Side-chain edits in a minibinder against a cyanobacterial ribbon-helix-helix protein

The site on this CopG-like ribbon-helix-helix domain-containing protein from Cyanobacteriota poses a mixed chemical problem. A strand offers backbone groups that need hydrogen-bond partners, while the neighbouring helices present valines, leucines and tyrosines interspersed with charged residues. A binder has to cover the nonpolar surface without stranding the polar groups. The starting design is an 82-residue minibinder that meets the site with helices and a strand of its own. All structures and binding outcomes described here are computed, and none is measured.

Target sequence: MEINATSCNSPVARPRVTVYFSEEIYRYLVERADRELRTVANLVEYLVVQSVQQQQSEQQKPQQKPQE

Starting design: PSQEEVNREASEGIERAARRLGISPAEAMALLLGLAPEELSPEEARRLLALSDEEIQRLARETGENFAIVDGRAFRLVPKPS

This is the structural model for those sequences.
Amino acid sequence: MEINATSCNSPVARPRVTVYFSEEIYRYLVERADRELRTVANLVEYLVVQSVQQQQSEQQKPQQKPQE
Amino acid sequence: PSQEEVNREASEGIERAARRLGISPAEAMALLLGLAPEELSPEEARRLLALSDEEIQRLARETGENFAIVDGRAFRLVPKPS
């Protein structure tokens, strides 16, 4: 096993998603995660999944009101 | 937990959700907290991407805005109209 030149100055190996939250969102996530006894990562995952379920329910309803 | 740690955990949560749902991370981010990603102009994106993580975070705190970088593209997260 060899490491080809420990290139520390390669392009930044960023995660595919990086977020920078305002203090308001930061505190909300911390407080809710603490209240529900879960990590922030778990909470965020849950919130996204829950939103998709709500969106899918709306897509399966053929009736839509014309409003903004 | 520190601001940086929370941001990192949220990014991980977004990526996990996107993977589970078979959608892009940008789509997953759009479903979080009623926020929608609005892509920055090329000039704004270039300026944001040139900043360090700490500088971007300071900007977010000072302006009260939320930012995201997805696959090298910069976004502002704005509240969805309800």

Each variant is made from the best design so far, called the reference, and is compared with it; scoring above it means a more favorable prediction. Residues belong to the binder unless marked as the target's.

The first variant is Glu9Ser + Asp53Trp. Glu9, in the first helix, hydrogen-bonds to the backbone of target Val40 and Ala41, and Asp53, in the fourth, bonds to target Tyr20. The variant scores level with the reference. Both new residues stay against their partners but give up the hydrogen bonds, which suggests that these bonds are dispensable.

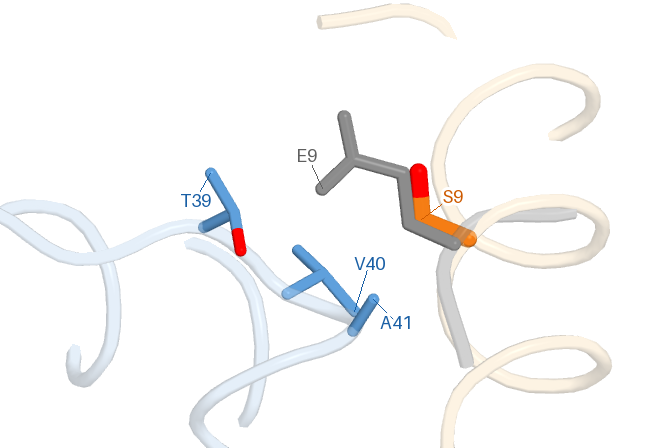
Glu9Ser beside target Thr39, Val40 and Ala41, with the old side chain gray, the new one orange and target residues blue. Dashes in these pictures mark polar contacts in a single prediction; the text goes by what most predictions agree on, which may be fewer bonds.

Arg16Asn + Ile56Val shortens residues that lie against target Glu45 and Tyr20, respectively. The result is essentially unchanged. Both contacts persist, so the smaller side chains apparently suffice.

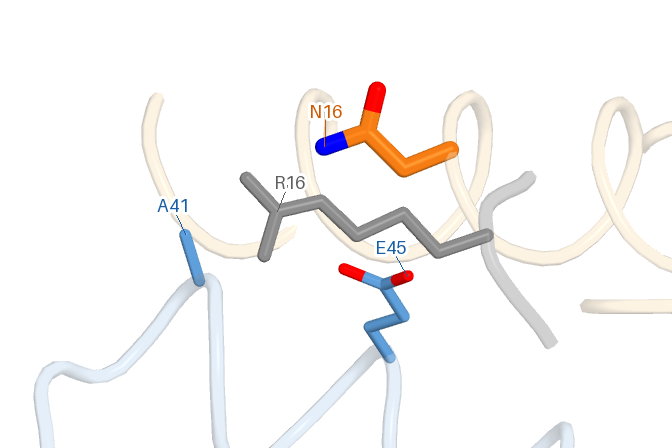
Arg16Asn with target Ala41 and Glu45.

Leu32Phe + Leu33Asn alters the second helix, where Leu32 meets target Val44, Leu47 and Val48, and Leu33 meets target Ile25, Tyr28 and Leu47. This pair scores on a par with the reference. Phe32 additionally reaches target Phe21 and Leu29, whereas Asn33 keeps only target Leu47, so a gain in nonpolar contact may offset a loss.

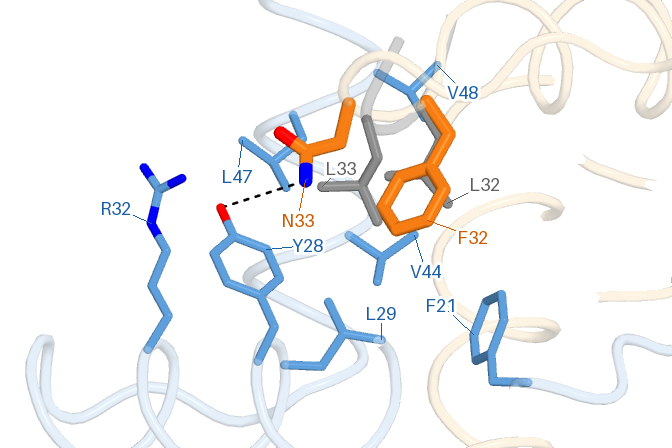
Leu32Phe + Leu33Asn among target Phe21, Tyr28, Leu29, Val44, Leu47 and Val48.

Glu9Lys + Ala28Leu replaces the glutamate bonded to target Val40 and Ala41 and an alanine that grazes target Val48. It scores below the reference. Lys9 loses the hydrogen bonds, and Leu28 contacts target Val48 while Leu31 loses that contact. Since serine also lacks those bonds, likelier causes are crowding by Leu28 or a positive charge at the start of a target helix, where the helix dipole disfavors it.

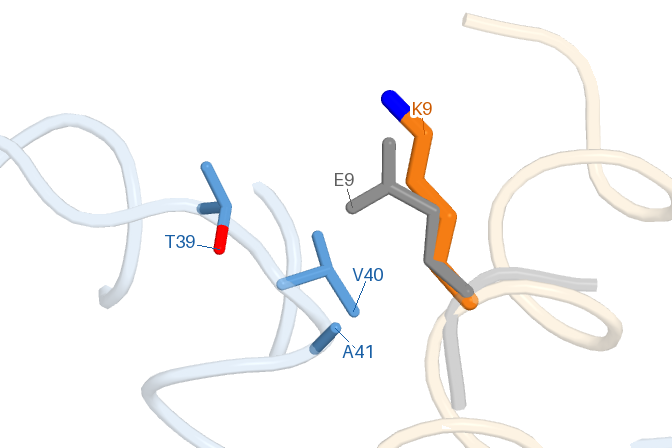
Glu9Lys near target Thr39, Val40 and Ala41.

In Leu21Ile + Pro25Ile, the original leucine touches target Val49 and Val52, and the proline touches target Val17. The variant scores about the same as the reference. The isoleucines keep these contacts, consistent with one nonpolar side chain standing in for another.

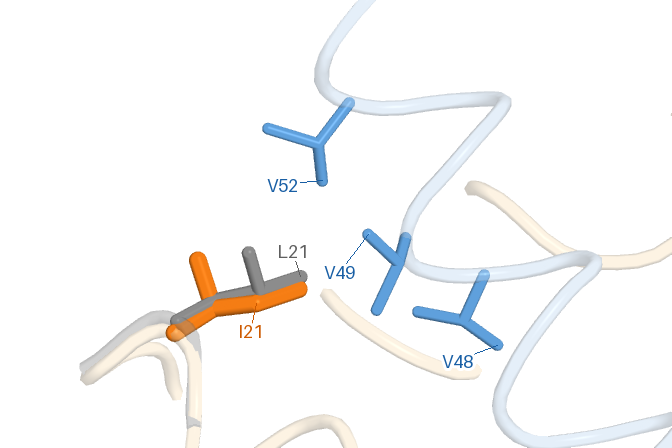
Leu21Ile with target Val48, Val49 and Val52.

Glu15Asp + Arg16Ile changes neighbours in the first helix. Glu15 bonds to the backbone of target Arg16 and Val17, while the binder's Arg16 rests on target Glu45. No clear difference results. Asp15 loses its bonds and Ile16 still meets target Glu45, so neither original side chain seems essential.

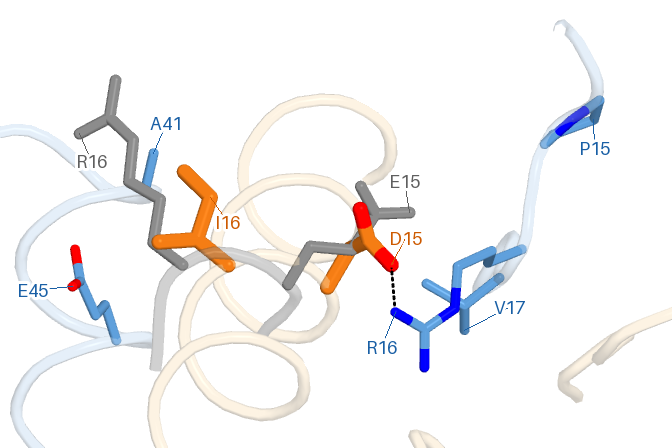
Glu15Asp + Arg16Ile with target Pro15, Arg16, Val17, Ala41 and Glu45.

Gln3Ser + Leu33Glu replaces a glutamine that bonds to the backbone of target Phe21 and the leucine lying against target Ile25, Tyr28 and Leu47. It scores level with the reference. Both new residues make only marginal contact. Asn7 picks up a bond to the target Phe21 backbone, which may partly compensate.

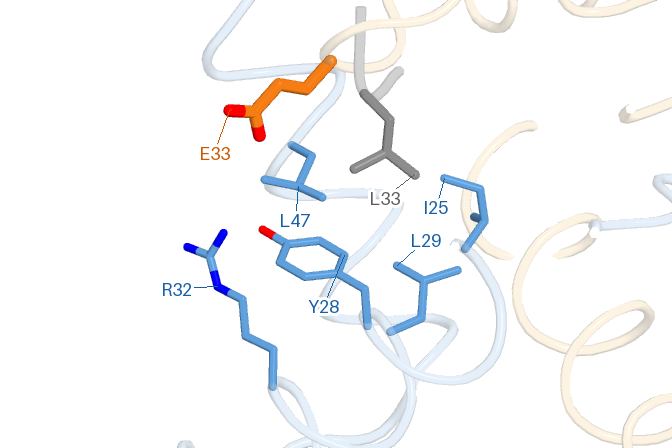
Leu33Glu near target Ile25, Tyr28, Leu29, Arg32 and Leu47.

Ser11Arg + Leu33Ala edits the same leucine along with a serine bonded to the backbone of target Val17 and Val19. This combination scores below the reference. Arg11 loses those bonds and sits close to target Arg16, and Ala33 hardly reaches the target. Because other variants tolerate lost contact at position 33, charge repulsion and lost bonds at position 11 are the likelier explanation.

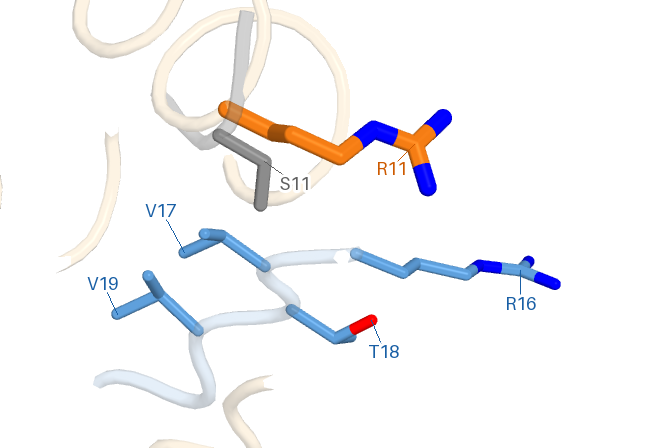
Ser11Arg beside target Arg16, Val17, Thr18 and Val19.

In Ala10Ile + Leu31Lys, the alanine contacts target Phe21, and the leucine contacts target Val48, Ser51 and Val52. The outcome is about unchanged. Ile10 extends to target Val19, Tyr26, Leu29 and Val44, and Lys31 bonds to target Gln55 but leaves target Val48. Gln3 and Asn7 lose their bonds to the target backbone, possibly cancelling the gains.

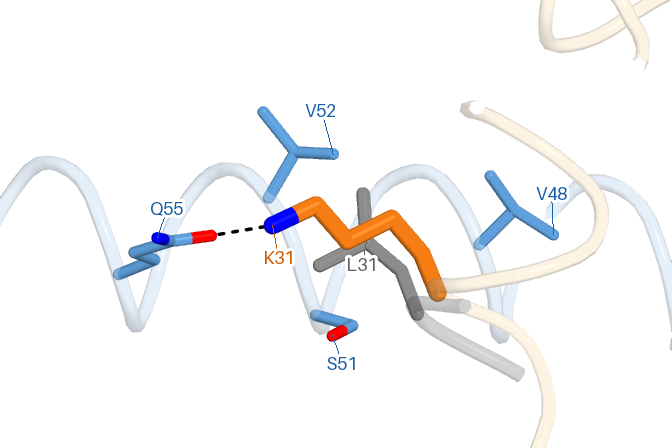
Leu31Lys with target Val48, Ser51, Val52 and Gln55.

Pro1Lys + Glu9Pro changes the terminal proline, which contacts target Tyr26 and Val30, and the glutamate bonded to target Val40 and Ala41. The variant scores below the reference. Lys1 finds no stable partner, and Pro9 stays in contact without the hydrogen bonds. The detached terminus or strain from a proline within the helix could be responsible.

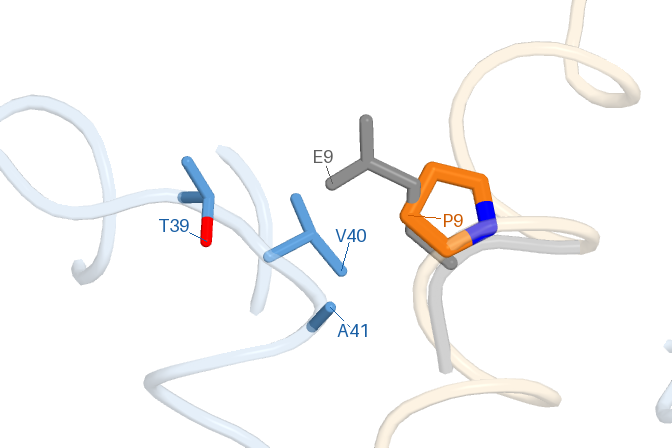
Glu9Pro near target Thr39, Val40 and Ala41.

Gln57Asn + Phe67Tyr involves a glutamine bonded to the target Phe21 backbone and a strand residue paired with target Tyr20. It scores on a par with the reference. Asn57 loses its bond, but Tyr67 preserves the pairing, as expected for an interaction between backbones.

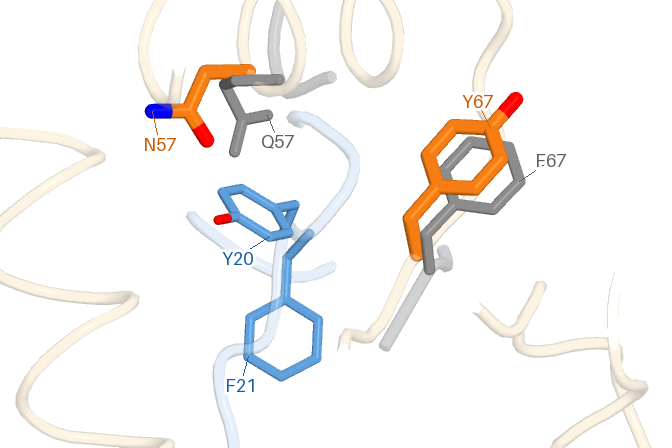
Gln57Asn + Phe67Tyr with target Tyr20 and Phe21.

Ala17Leu + Leu77Val enlarges an alanine facing target Glu45 and Val48 and trims a leucine that skims target Phe21. The pair scores below the reference. Leu17 adds target Val49 and Val77 has no steady contact, while Glu9, Ile14 and Glu15 each lose an interaction. Extra bulk at position 17 may shift the first helix, although the edits are not tested separately.

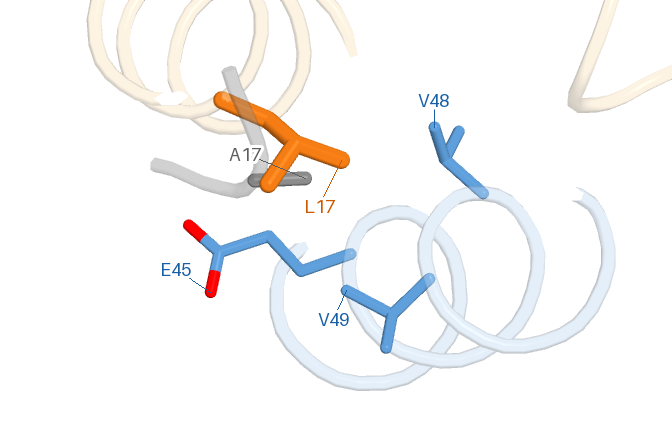
Ala17Leu facing target Glu45, Val48 and Val49.

Leu31Met + Ala68Val replaces the leucine against target Val48, Ser51 and Val52 and a strand alanine that scarcely reaches target Thr18 and Val19. It scores above the reference, and both edits are carried forward. Met31 keeps contact with target Ser51 and Val52, Val68 rests on target Val19, and Met29 now meets target Val19 and Phe21. Valine suits a strand, and fuller nonpolar cover of the target strand may explain the gain, though neither edit can be credited alone.

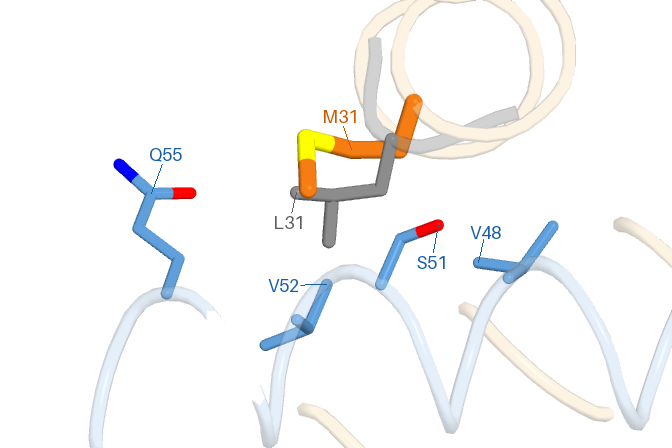
Leu31Met with target Val48, Ser51, Val52 and Gln55.

Glu12Met + Glu15Lys removes two acids from the first helix. In the new reference, Glu12 has no lasting contact, while Glu15 touches target Val17 and bonds through its backbone to target Arg14. The variant scores above the reference and replaces it. Met12 only brushes target Ala41, and Lys15 retains just the contact with target Val17. The contacts do not explain the improvement.

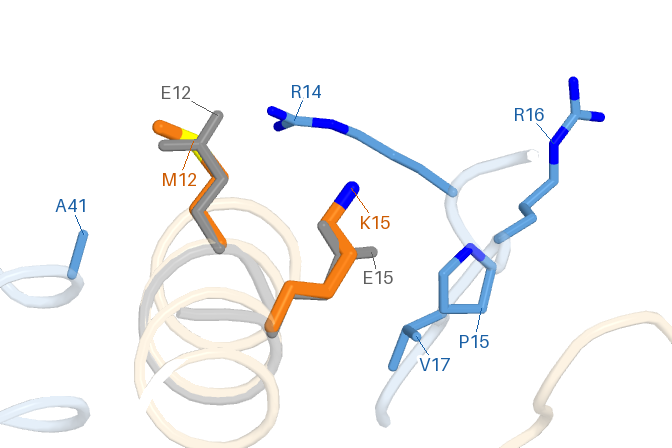
Glu12Met + Glu15Lys with target Arg14, Pro15, Arg16, Val17 and Ala41.

In Ile14His + Asp71Gly, the isoleucine now lies against target Val44, and the loop aspartate touches target Pro15 and bonds to the target Arg16 backbone. This variant scores far below the reference. His14 contacts target Val17 instead, and Gly71 loses the hydrogen bonds. A polar ring among valines and a looser loop at the end of the strand pairing may both contribute.

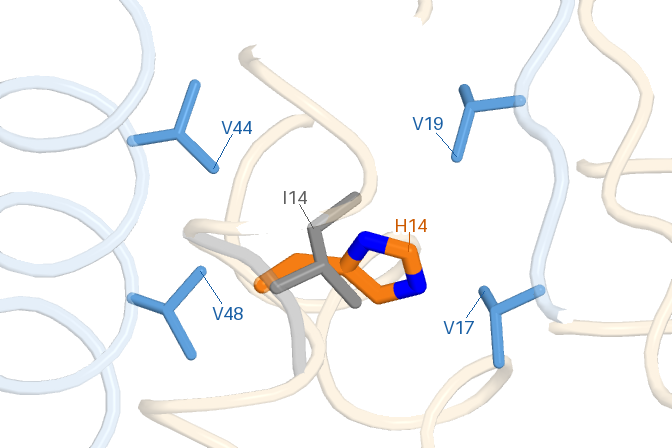
Ile14His among target Val17, Val19, Val44 and Val48.

Ala17Asp + Ile56Ser puts polar groups in place of the alanine facing target Glu45 and Val48 and the isoleucine on target Tyr20. It scores far below the reference. Asp17 bonds to the backbone of target Glu45 but brings its negative charge near that glutamate's, while Ser56 still touches target Tyr20. Repulsion is a plausible cause, and a tight space at position 17 would also fit the leucine result. Reduced nonpolar cover at position 56 may add to the loss.

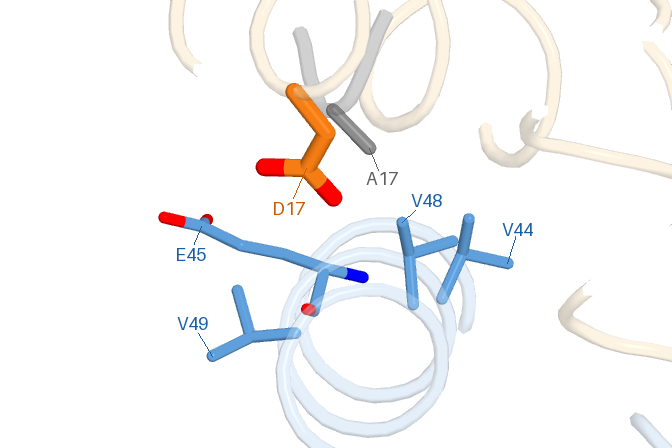
Ala17Asp with target Val44, Glu45, Val48 and Val49.

Met29Ser + Leu33Trp changes the second helix, where Met29 contacts target Val19 and Phe21, and Leu33 now contacts only target Ile25. Scoring above the reference, the variant takes its place. Ser29 largely withdraws from the target, while Trp33 spans target Glu24, Ile25 and Tyr28. The broad indole ring may cover this helix better than the smaller residues tried there, but its effect is not separated from that of Ser29.

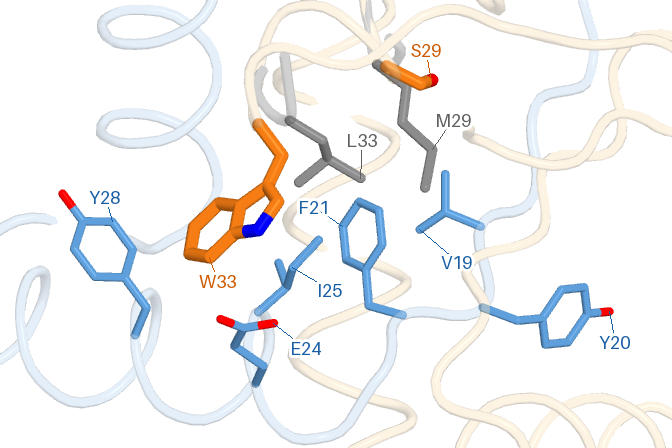
Met29Ser + Leu33Trp with target Val19, Tyr20, Phe21, Glu24, Ile25 and Tyr28.

The best design overall carries Glu12Met + Glu15Lys + Met29Ser + Leu31Met + Leu33Trp + Ala68Val. It scores far above the starting design, and its interface is predicted with confidence.

Final design: PSQEEVNREASMGIKRAARRLGISPAEASAMLWGLAPEELSPEEARRLLALSDEEIQRLARETGENFVIVDGRAFRLVPKPS

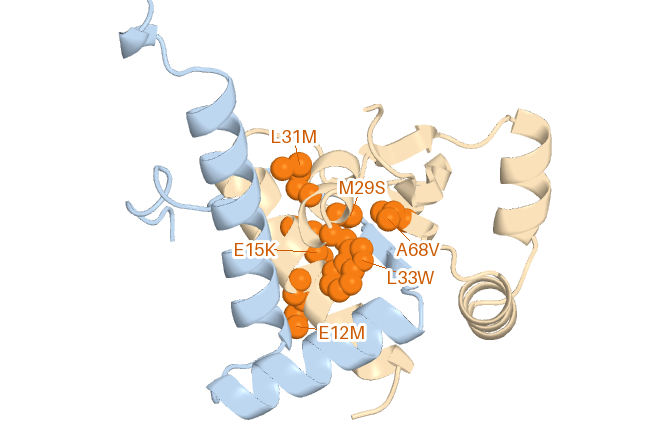
The final complex, with the target pale blue, the binder pale orange and side chains that differ from the start as orange spheres.

The predictions favor a binder that pairs with the target strand and covers the adjacent nonpolar surface. Phe67, Ile69 and Asp71 make backbone hydrogen bonds with target Tyr20, Thr18 and Arg16, respectively, while Val68 covers target Val19 and Ile56 lies on target Tyr20. Against the target helices, the favored arrangement has hydrophobic side chains at binder positions 14, 21 and 32, a small uncharged residue at 17, and Arg20 in a salt bridge with target Glu45. The predicted gains come in pairs: Met31 with Val68, Met12 with Lys15, and a small Ser29 with a large aromatic Trp33. Positions 16 and 53 appear permissive.

With the caution that every edit is tested alongside another, the predictions argue against placing like charges together, as with Arg11 near target Arg16 or Asp17 near target Glu45. They also disfavor the variants with added bulk at binder position 17 or 28, those with lysine or proline at 9, and, strongly, histidine at 14 combined with glycine at 71.